A tryptophan on a β-strand is the landmark of this site on the U6 snRNA-associated Sm-like protein LSm5 from Saccharomycetaceae. The site combines strands bearing nonpolar and acidic side chains with loops rich in polar residues. The binder is a 124-residue nanobody, and numbering runs sequentially along each chain, not by an antibody scheme. All structures and outcomes described here are model predictions, not experimental findings.

Target sequence: MSLLPDVLPLEVIDKTIGQAVWIILQSQPNREFTGTLIGFDDFVNVIIEDAVEWGIDPNDDFKEIIIMEHHGRMLLSGNNIAMLVPGGKR

Starting nanobody: QVQLVESGGGLVQPGGSLRLSCAASGFTYRPRFLGWFRQDPGKEREFVAALGSAGGPTAYADSVKGRFTISRDNAKNTLYLQMNNPKPEDTAVYYCARLTYDTSSGSGRYILYWGQGTQVTVSS

Computed backbone of the complex, before any changes:
């Protein structure tokens, strides 16, 4: 079962290693991440470096804000990923 | 019922400009992702540009950076793709994509919705 959007096959993800990505979580609708894709495994669990976590301003539904900046590497489970977008820069 | 309708496609000269629109209707939940993808016959669908739910972050494929601009008008519930300096390689069917929460199947999940596409042809 694919844990990624239907339009991003594994070879596209492989070509994204070392580049910026934008990740939207499946079960956490207010959690999005941007950062550098370091690697992934066969289940599309991904490692992201220097991830920035984005949320929505509680006072303005149309304004995104930085919730947290993560230093170093973090692992995101493929089961929780709804969308992985190559080139996720602001 | 939900609907995404692309418009603004057509024939454009290299170096010209074209603006694509995607009007959304019938959605209950705000989008978490809005984007443009494109596809040539016989090829896989290619990412072009994306916006988050509140108008950031913005992402672009390397092949269109500096030439295409994605934007939205919240009052009109419409997503745009401004295509400046198009090249013959940009010829494709362009699709609007919207990722939004859907509770019709129980506890809810994100579903990726697609428009029907609009043809852009850049003359050589």
């Amino acid at each position: 079962m694919s844990l990624l959007p239907d339009v991003l096959p594994l070879e596209v993800i492989d070509k994204t290693i070392g580049q910026a990505v934008w990740i939207i979580l499946q079960s956490q609708p207010n959690r999005e991440f941007t950062g550098t894709l370091i690697g992934f495994d066969d289940f599309v669990n991904v490692i992201i470096e220097d991830a920035v976590e984005w949320g929505i301003d509680p006072n303005d539904d149309f304004k995104e804000i930085i919730i947290m900046e993560h230093h170093g590497r973090m692992l995101l489970s493929g089961n929780n990923i709804a969308m992985l977008v190559p080139g996720g820069k602001r | 019922q939900v609907q995404l309708v692309e418009s603004g496609g057509g024939l454009v000269q290299p170096g010209g400009s074209l603006r694509l629109s995607c009007a959304a209707s019938g959605f209950t939940y705000r989008p978490r992702f809005l984007g443009w993808f494109r596809q040539d016959p016989g090829k896989e669908r290619e990412f072009v540009a994306a916006l988050g739910s509140a108008g950031g972050p913005t992402a672009y494929a390397d092949s269109v950076k500096g030439r295409f601009t994605i934007s939205r008008d919240n009052a009109k519930n419409t997503l745009y793709l401004q295509m400046n300096n198009p090249k013959p390689e940009d010829t494709a069917v362009y699709y609007c994509a919207r990722l939004t929460y859907d509770t019709s199947s129980g506890s809810g999940r994100y579903i990726l919705y697609w428009g029907q596409g609009t043809q852009v042809t850049v003359s050589s």

The starting nanobody, which cannot be placed reliably on the target, is the first working design. Each variant is built on the current working design and compared with it.

## Variant 1: positions 32 and 110

The binder receives lysine in place of Arg32 in CDR1 and aspartate in place of Tyr110 in CDR3. Neither original residue has assignable contacts. The variant ranks worse and is dropped. Its placement is also uncertain, so no contact explains the decline.

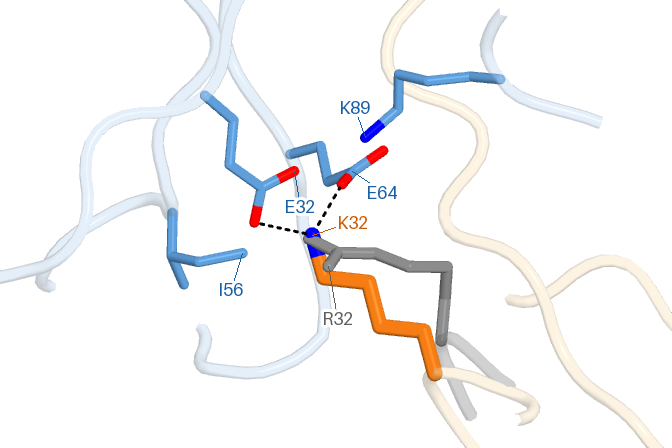
Lysine (orange) in place of binder Arg32 (gray), with the old binder overlaid on the new pose and target Glu32, Ile56 and Glu64 in blue. Here and below, any dashes link polar atoms that lie close in one sampled model; only those that persist from model to model count as bonds in the text.

## Variant 2: positions 54 and 57

In the binder's CDR2, glycine stands in place of Ala54 and arginine in place of Pro57, again with no known prior contacts. The pair is predicted to be tolerated, without gain, and is not kept. The nanobody still lacks a dependable orientation.

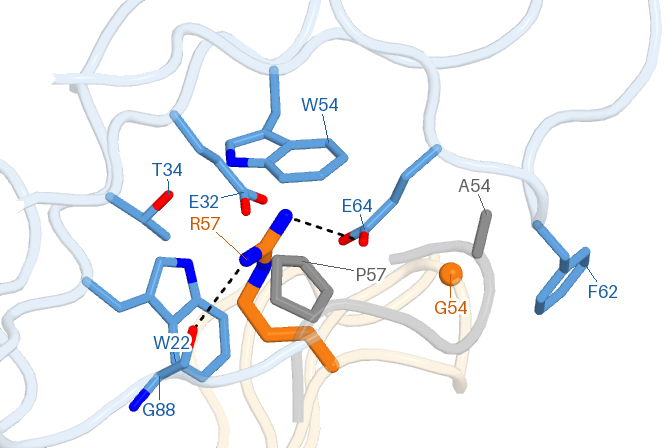
Glycine in place of binder Ala54 and arginine in place of Pro57, with target Trp22, Phe62 and Glu64.

## Variant 3: positions 32 and 57

The still unplaced binder takes asparagine in place of Arg32 and isoleucine in place of Pro57. This variant ranks better and becomes the working design.

A defined interface appears: Asn32 hydrogen-bonds to the backbone of target Pro29, and Ile57 rests against target Trp22. A branched hydrocarbon plausibly suits the indole ring, although either substitution could be responsible.

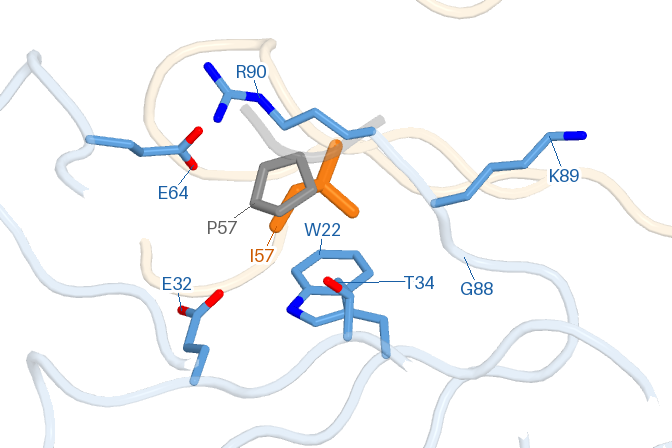
Isoleucine in place of binder Pro57, with target Trp22, Thr34 and Lys89.

## Variant 4: positions 58 and 59

CDR2 receives isoleucine in place of Thr58, whose backbone pairs with that of target Lys89, and glutamate in place of Ala59, which grazes target Val85 through Gly88. The combination is predicted to weaken binding and is discarded. No reliable complex remains, possibly because a larger, charged residue at 59 disturbs the neighbouring backbone pairing.

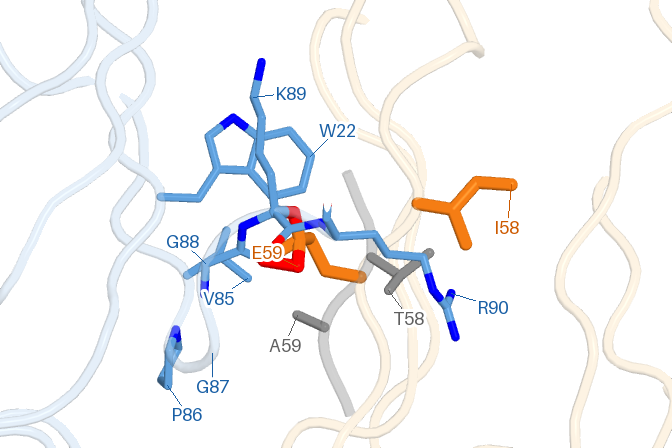
Isoleucine in place of binder Thr58 and glutamate in place of Ala59, with target Val85 through Arg90.

## Variant 5: positions 33 and 51

Histidine is put in place of Phe33 in CDR1, and tyrosine in place of Leu51 in CDR2. Phe33 covers target Trp22, Met83 and Val85, while Leu51 only brushes that tryptophan. The variant ranks worse and is set aside. Its position becomes uncertain, and a poor match between polar histidine and this nonpolar patch is one possible cause.

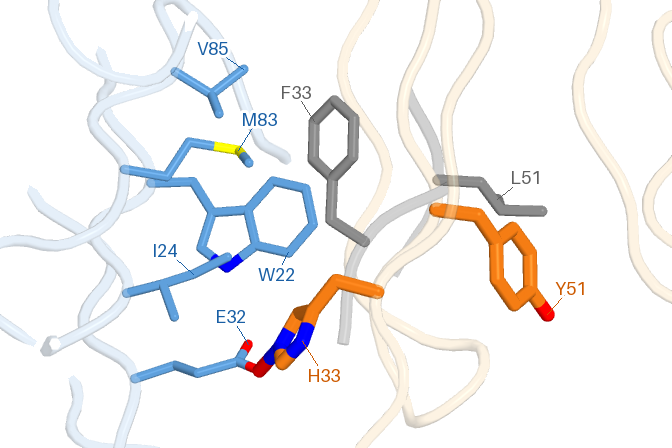
Histidine in place of binder Phe33 and tyrosine in place of Leu51, with target Trp22, Met83 and Val85.

## Variant 6: positions 54 and 57

This binder has serine in place of Ala54, which contacts target Phe62 and Glu64, and phenylalanine in place of Ile57, which contacts target Trp22. It is predicted to bind far worse and is not retained. The defined interface disappears, perhaps because the larger side chains crowd CDR2.

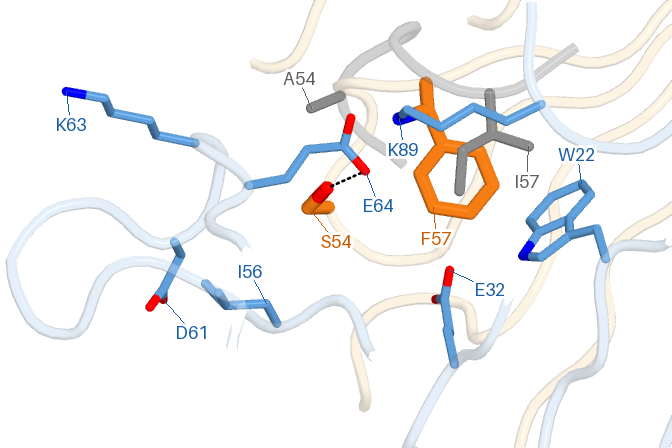
Serine in place of binder Ala54 and phenylalanine in place of Ile57, with target Trp22, Asp61 and Glu64.

## Variant 7: positions 54 and 107

Glycine appears in place of both binder Ala54, beside target Phe62 and Glu64, and Ser107 in CDR3, which has no persistent target contact. The pair is predicted to be advantageous and is carried forward.

The backbones of binder Gly54 and Ser53 now hydrogen-bond to target Glu64, and binder Ile57 also reaches target Thr34 and Trp54. Glycine may let the loop turn its amides toward the carboxylate. It brings no gain alongside Arg57 in variant 2, so any benefit probably depends on context.

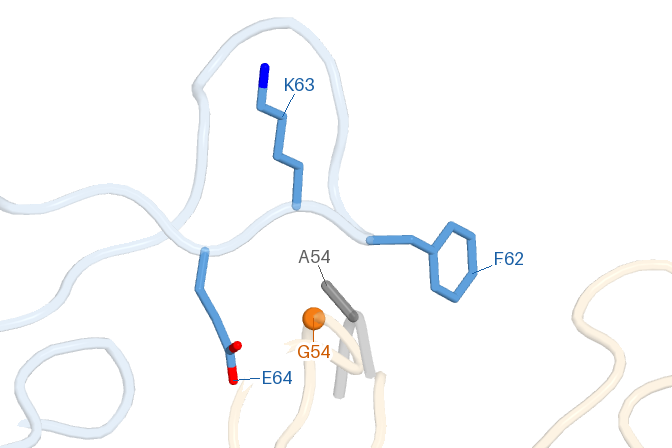
Glycine in place of binder Ala54, with target Phe62, Lys63 and Glu64.

## Variant 8: positions 30 and 57

The binder takes lysine in place of Arg30 in CDR1 and leucine in place of Ile57. Arg30 hydrogen-bonds to target Asn30 and lies against target Ile56; Ile57 touches target Trp22, Thr34, Trp54, Glu64 and Gly88. The variant ranks far worse and is rejected. It cannot be placed reliably, suggesting that shape matters at one or both positions even when charge and hydrophobicity are preserved.

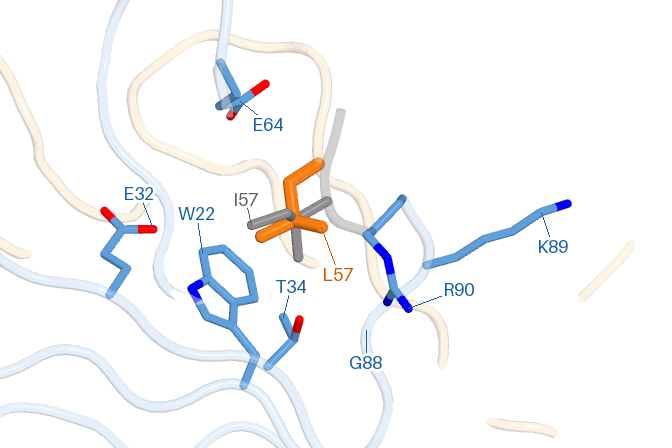
Leucine in place of binder Ile57, with target Trp22, Thr34 and Gly88.

## Variant 9: positions 53 and 56

CDR2 carries glycine in place of Ser53 and serine in place of Gly56. Both original residues hydrogen-bond to target Glu64 through the backbone. The exchange is predicted to strengthen binding and enters the working design.

Ser56 keeps the backbone bond, adds a side-chain bond to Glu64 and contacts target Trp54. Gly53 only skims target Phe62 and Glu64, while binder Arg30 gains a hydrogen bond to the backbone of target Asp61. The new hydroxyl is a likely contributor.

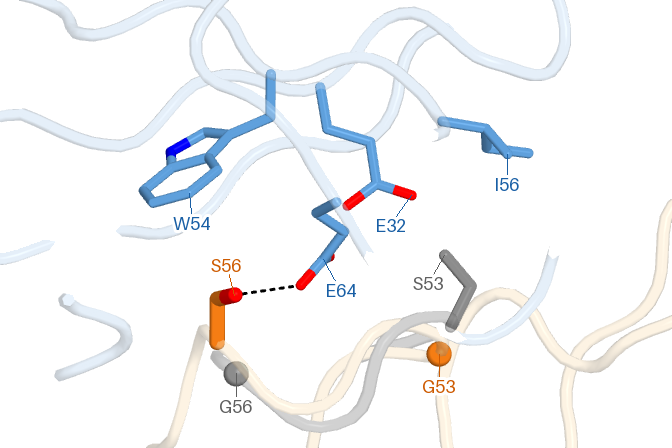
Glycine in place of binder Ser53 and serine in place of Gly56, with target Trp54 and Glu64.

## Variant 10: positions 52 and 100

Serine is introduced in place of Gly52 in CDR2, which lightly touches target Trp22 and Glu64, and valine in place of Thr100 in CDR3, which has no lasting contact. The variant ranks better, and both substitutions are kept.

Ser52 sits against Trp22 and hydrogen-bonds to Glu64, and binder Arg30 gains packing against target Asp61. Another small donor beside the carboxylate plausibly helps. Val100 forms no steady contact, though it could act indirectly.

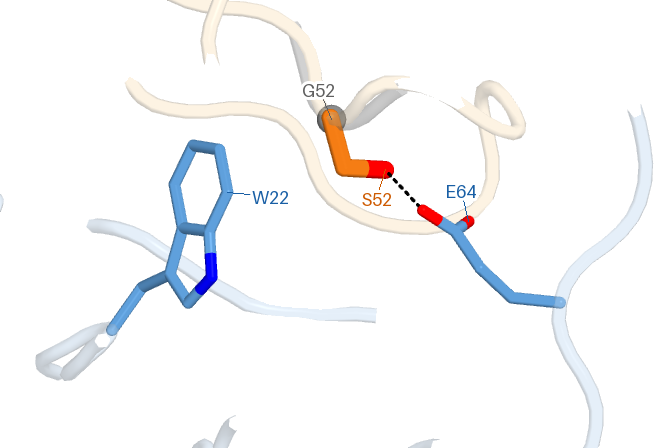
Serine in place of binder Gly52, with target Trp22 and Glu64.

## Variant 11: positions 30 and 56

The binder has isoleucine in place of Arg30 and tyrosine in place of Ser56. Arg30 by now forms a salt bridge with target Glu64 and contacts target Ile56 and Asp61; Ser56 bonds to the same glutamate. The pair is predicted to be highly damaging and is dropped. No dependable arrangement survives, which may reflect the lost positive charge, the bulk of tyrosine, or both.

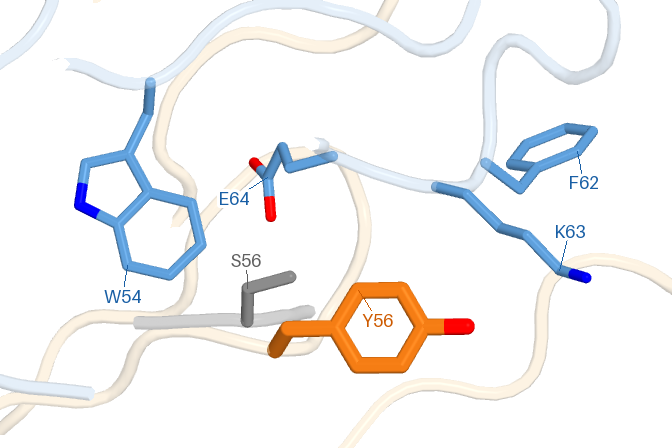
Tyrosine in place of binder Ser56, overlaid on the earlier pose, with target Trp54, Phe62 and Glu64.

## Variant 12: positions 57 and 99

Leucine stands in place of binder Ile57, which contacts target Trp22, Thr34, Trp54, Gly88 and Lys89. In CDR3, phenylalanine stands in place of Leu99, which contacts target Ile24 and Met83. The variant ranks far worse and is not kept.

Leu57 trades target Gly88 and Lys89 for Arg90, and Phe99 trades target Ile24 for Pro5 and Ala82. Binder Asn32 and Gly53 lose their hydrogen bonds to target Glu32 and Glu64, respectively, and framework Phe37 leaves target Val7. The altered shapes appear to shift the whole interface.

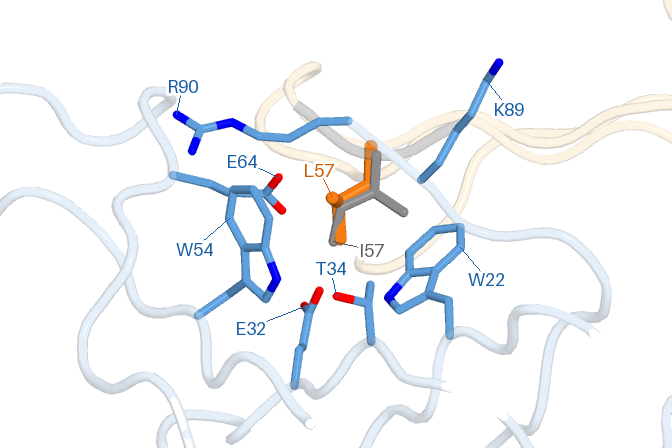
Leucine in place of binder Ile57, with target Trp22, Thr34, Trp54 and Arg90.

## Variant 13: positions 52 and 56

CDR2 takes arginine in place of Ser52 and threonine in place of Ser56. Both serines hydrogen-bond to target Glu64, and they touch target Trp22 and Trp54, respectively. This variant is predicted to bind much worse, so the serines stay.

Arg52 forms salt bridges with target Glu32 and Glu64, and Thr56 preserves the serine's contacts, but binder Gly53 loses its backbone bond to Glu64. These contacts do not readily explain so large a decline; crowding is one possibility.

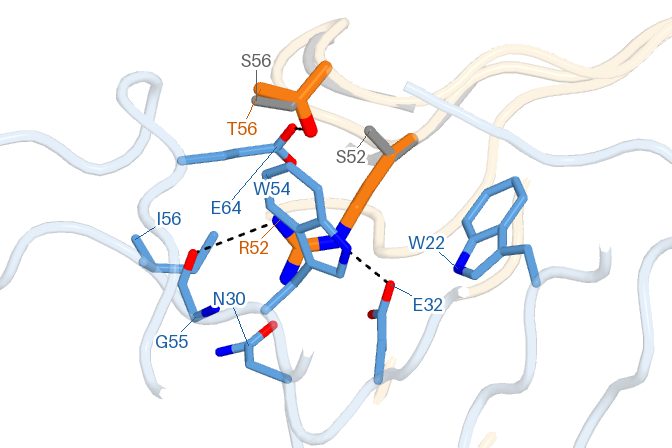
Arginine in place of binder Ser52 and threonine in place of Ser56, with target Trp22, Glu32, Trp54 and Glu64.

## Variant 14: positions 54 and 57

The binder carries serine in place of Gly54, a backbone partner of target Glu64, and valine in place of Ile57, whose neighbours include target Trp22 and Trp54. Together they are predicted to weaken binding greatly, and neither is adopted. The complex is no longer well defined. Serine may hinder the turn, and valine may leave space unfilled.

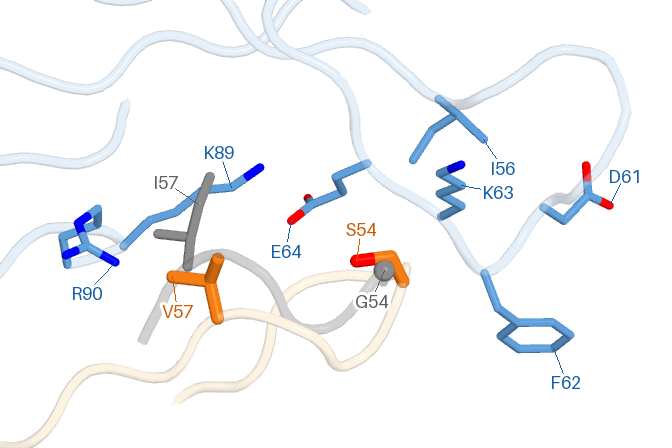
Serine in place of binder Gly54 and valine in place of Ile57, with target Phe62, Glu64 and Lys89.

## Variant 15: positions 53 and 101

Methionine is put in place of binder Gly53, whose backbone bonds to target Glu64, and phenylalanine in place of Tyr101 in CDR3, which grazes target Gln26 and Gln28. The ranking is essentially unchanged, and the working design stands.

Met53 keeps the backbone bond and reaches target Phe62, while Phe101 meets target Pro29. Binder Asn32 switches a hydrogen bond from target Asn30 to the Pro29 backbone. Position 53 apparently has room for a side chain.

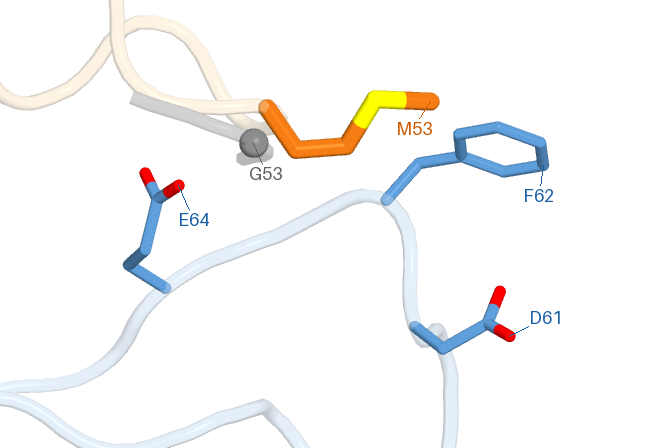
Methionine in place of binder Gly53, with target Asp61, Phe62 and Glu64.

## Variant 16: positions 30 and 54

This binder has leucine in place of Arg30 and asparagine in place of Gly54. The original residues engage target Glu64 by a salt bridge and a backbone bond, respectively. Predicted to be severely damaging, the pair is discarded. The nanobody has no reliable placement, plausibly because leucine cannot pair with the carboxylate or asparagine disturbs the turn.

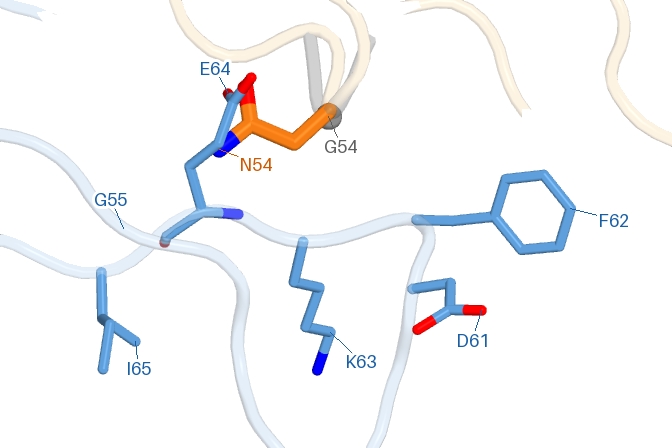
Asparagine in place of binder Gly54, overlaid on the earlier pose, with target Asp61, Phe62 and Glu64.

## Variant 17: positions 53 and 112

Serine appears in place of both binder Gly53, a backbone partner of target Glu64, and Leu112 in CDR3, which rests on target Met83. The variant ranks far worse and is not retained. Its orientation is unresolved. Because earlier working designs accommodate Ser53, loss of the nonpolar Leu112 contact is the likelier cause, though it is not tested alone.

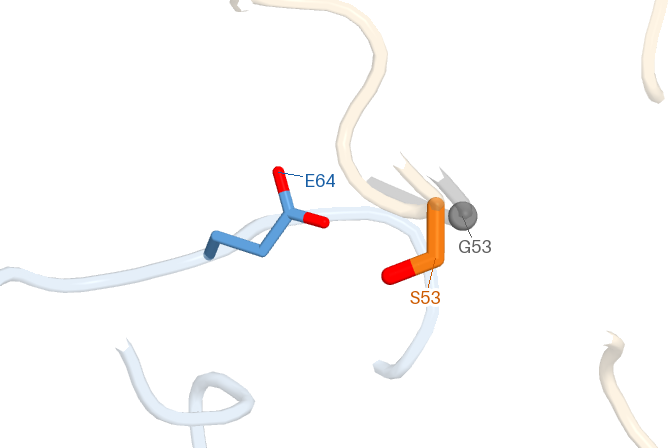
Serine in place of binder Gly53, overlaid on the earlier pose, with target Glu64.

## The resulting design

Variant 10 is the best design overall, ranking far better than the start and forming a confidently predicted interface. It carries Asn32, Ser52, Gly53, Gly54, Ser56, Ile57, Val100 and Gly107.

Final sequence: QVQLVESGGGLVQPGGSLRLSCAASGFTYRPNFLGWFRQDPGKEREFVAALSGGGSITAYADSVKGRFTISRDNAKNTLYLQMNNPKPEDTAVYYCARLVYDTSSGGGRYILYWGQGTQVTVSS

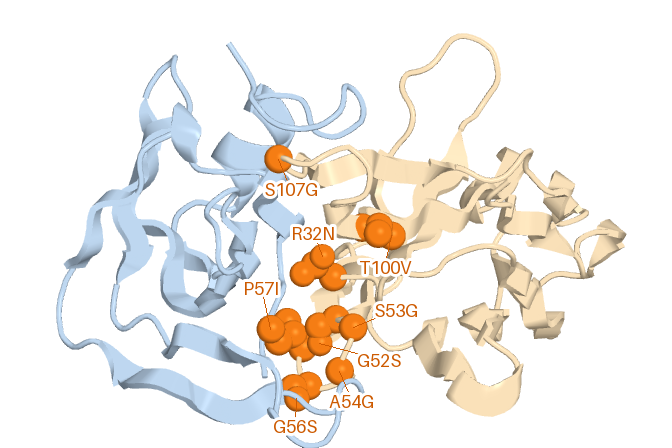
The whole final complex, with the target pale blue, the binder pale orange and side chains that differ from the start as orange spheres.

The predictions favor a binder that surrounds target Glu64 with hydrogen-bond donors. These come from the CDR2 backbone at positions 53 to 56 and small hydroxyl side chains at 52 and 56, with glycine preferred at 54 and Arg30 supplying a countercharge. Binder Asn32 adds hydrogen bonds to target Asn30 and Glu32, and the backbone of binder Thr58 pairs with that of target Lys89.

They also favor closely fitted nonpolar side chains: isoleucine at 57 against target Trp22 and Trp54, phenylalanine at 33 over target Trp22, Met83 and Val85, and leucines at 99 and 112 on target Met83. Binder Tyr110 and framework Phe37 and Phe47 extend this packing.

Since substitutions come in pairs, each individual preference remains an inference. On that basis, the predictions argue against larger residues at binder positions 52, 54 and 56, polar residues at 33 and 112, and even conservative replacements for Arg30 or Ile57.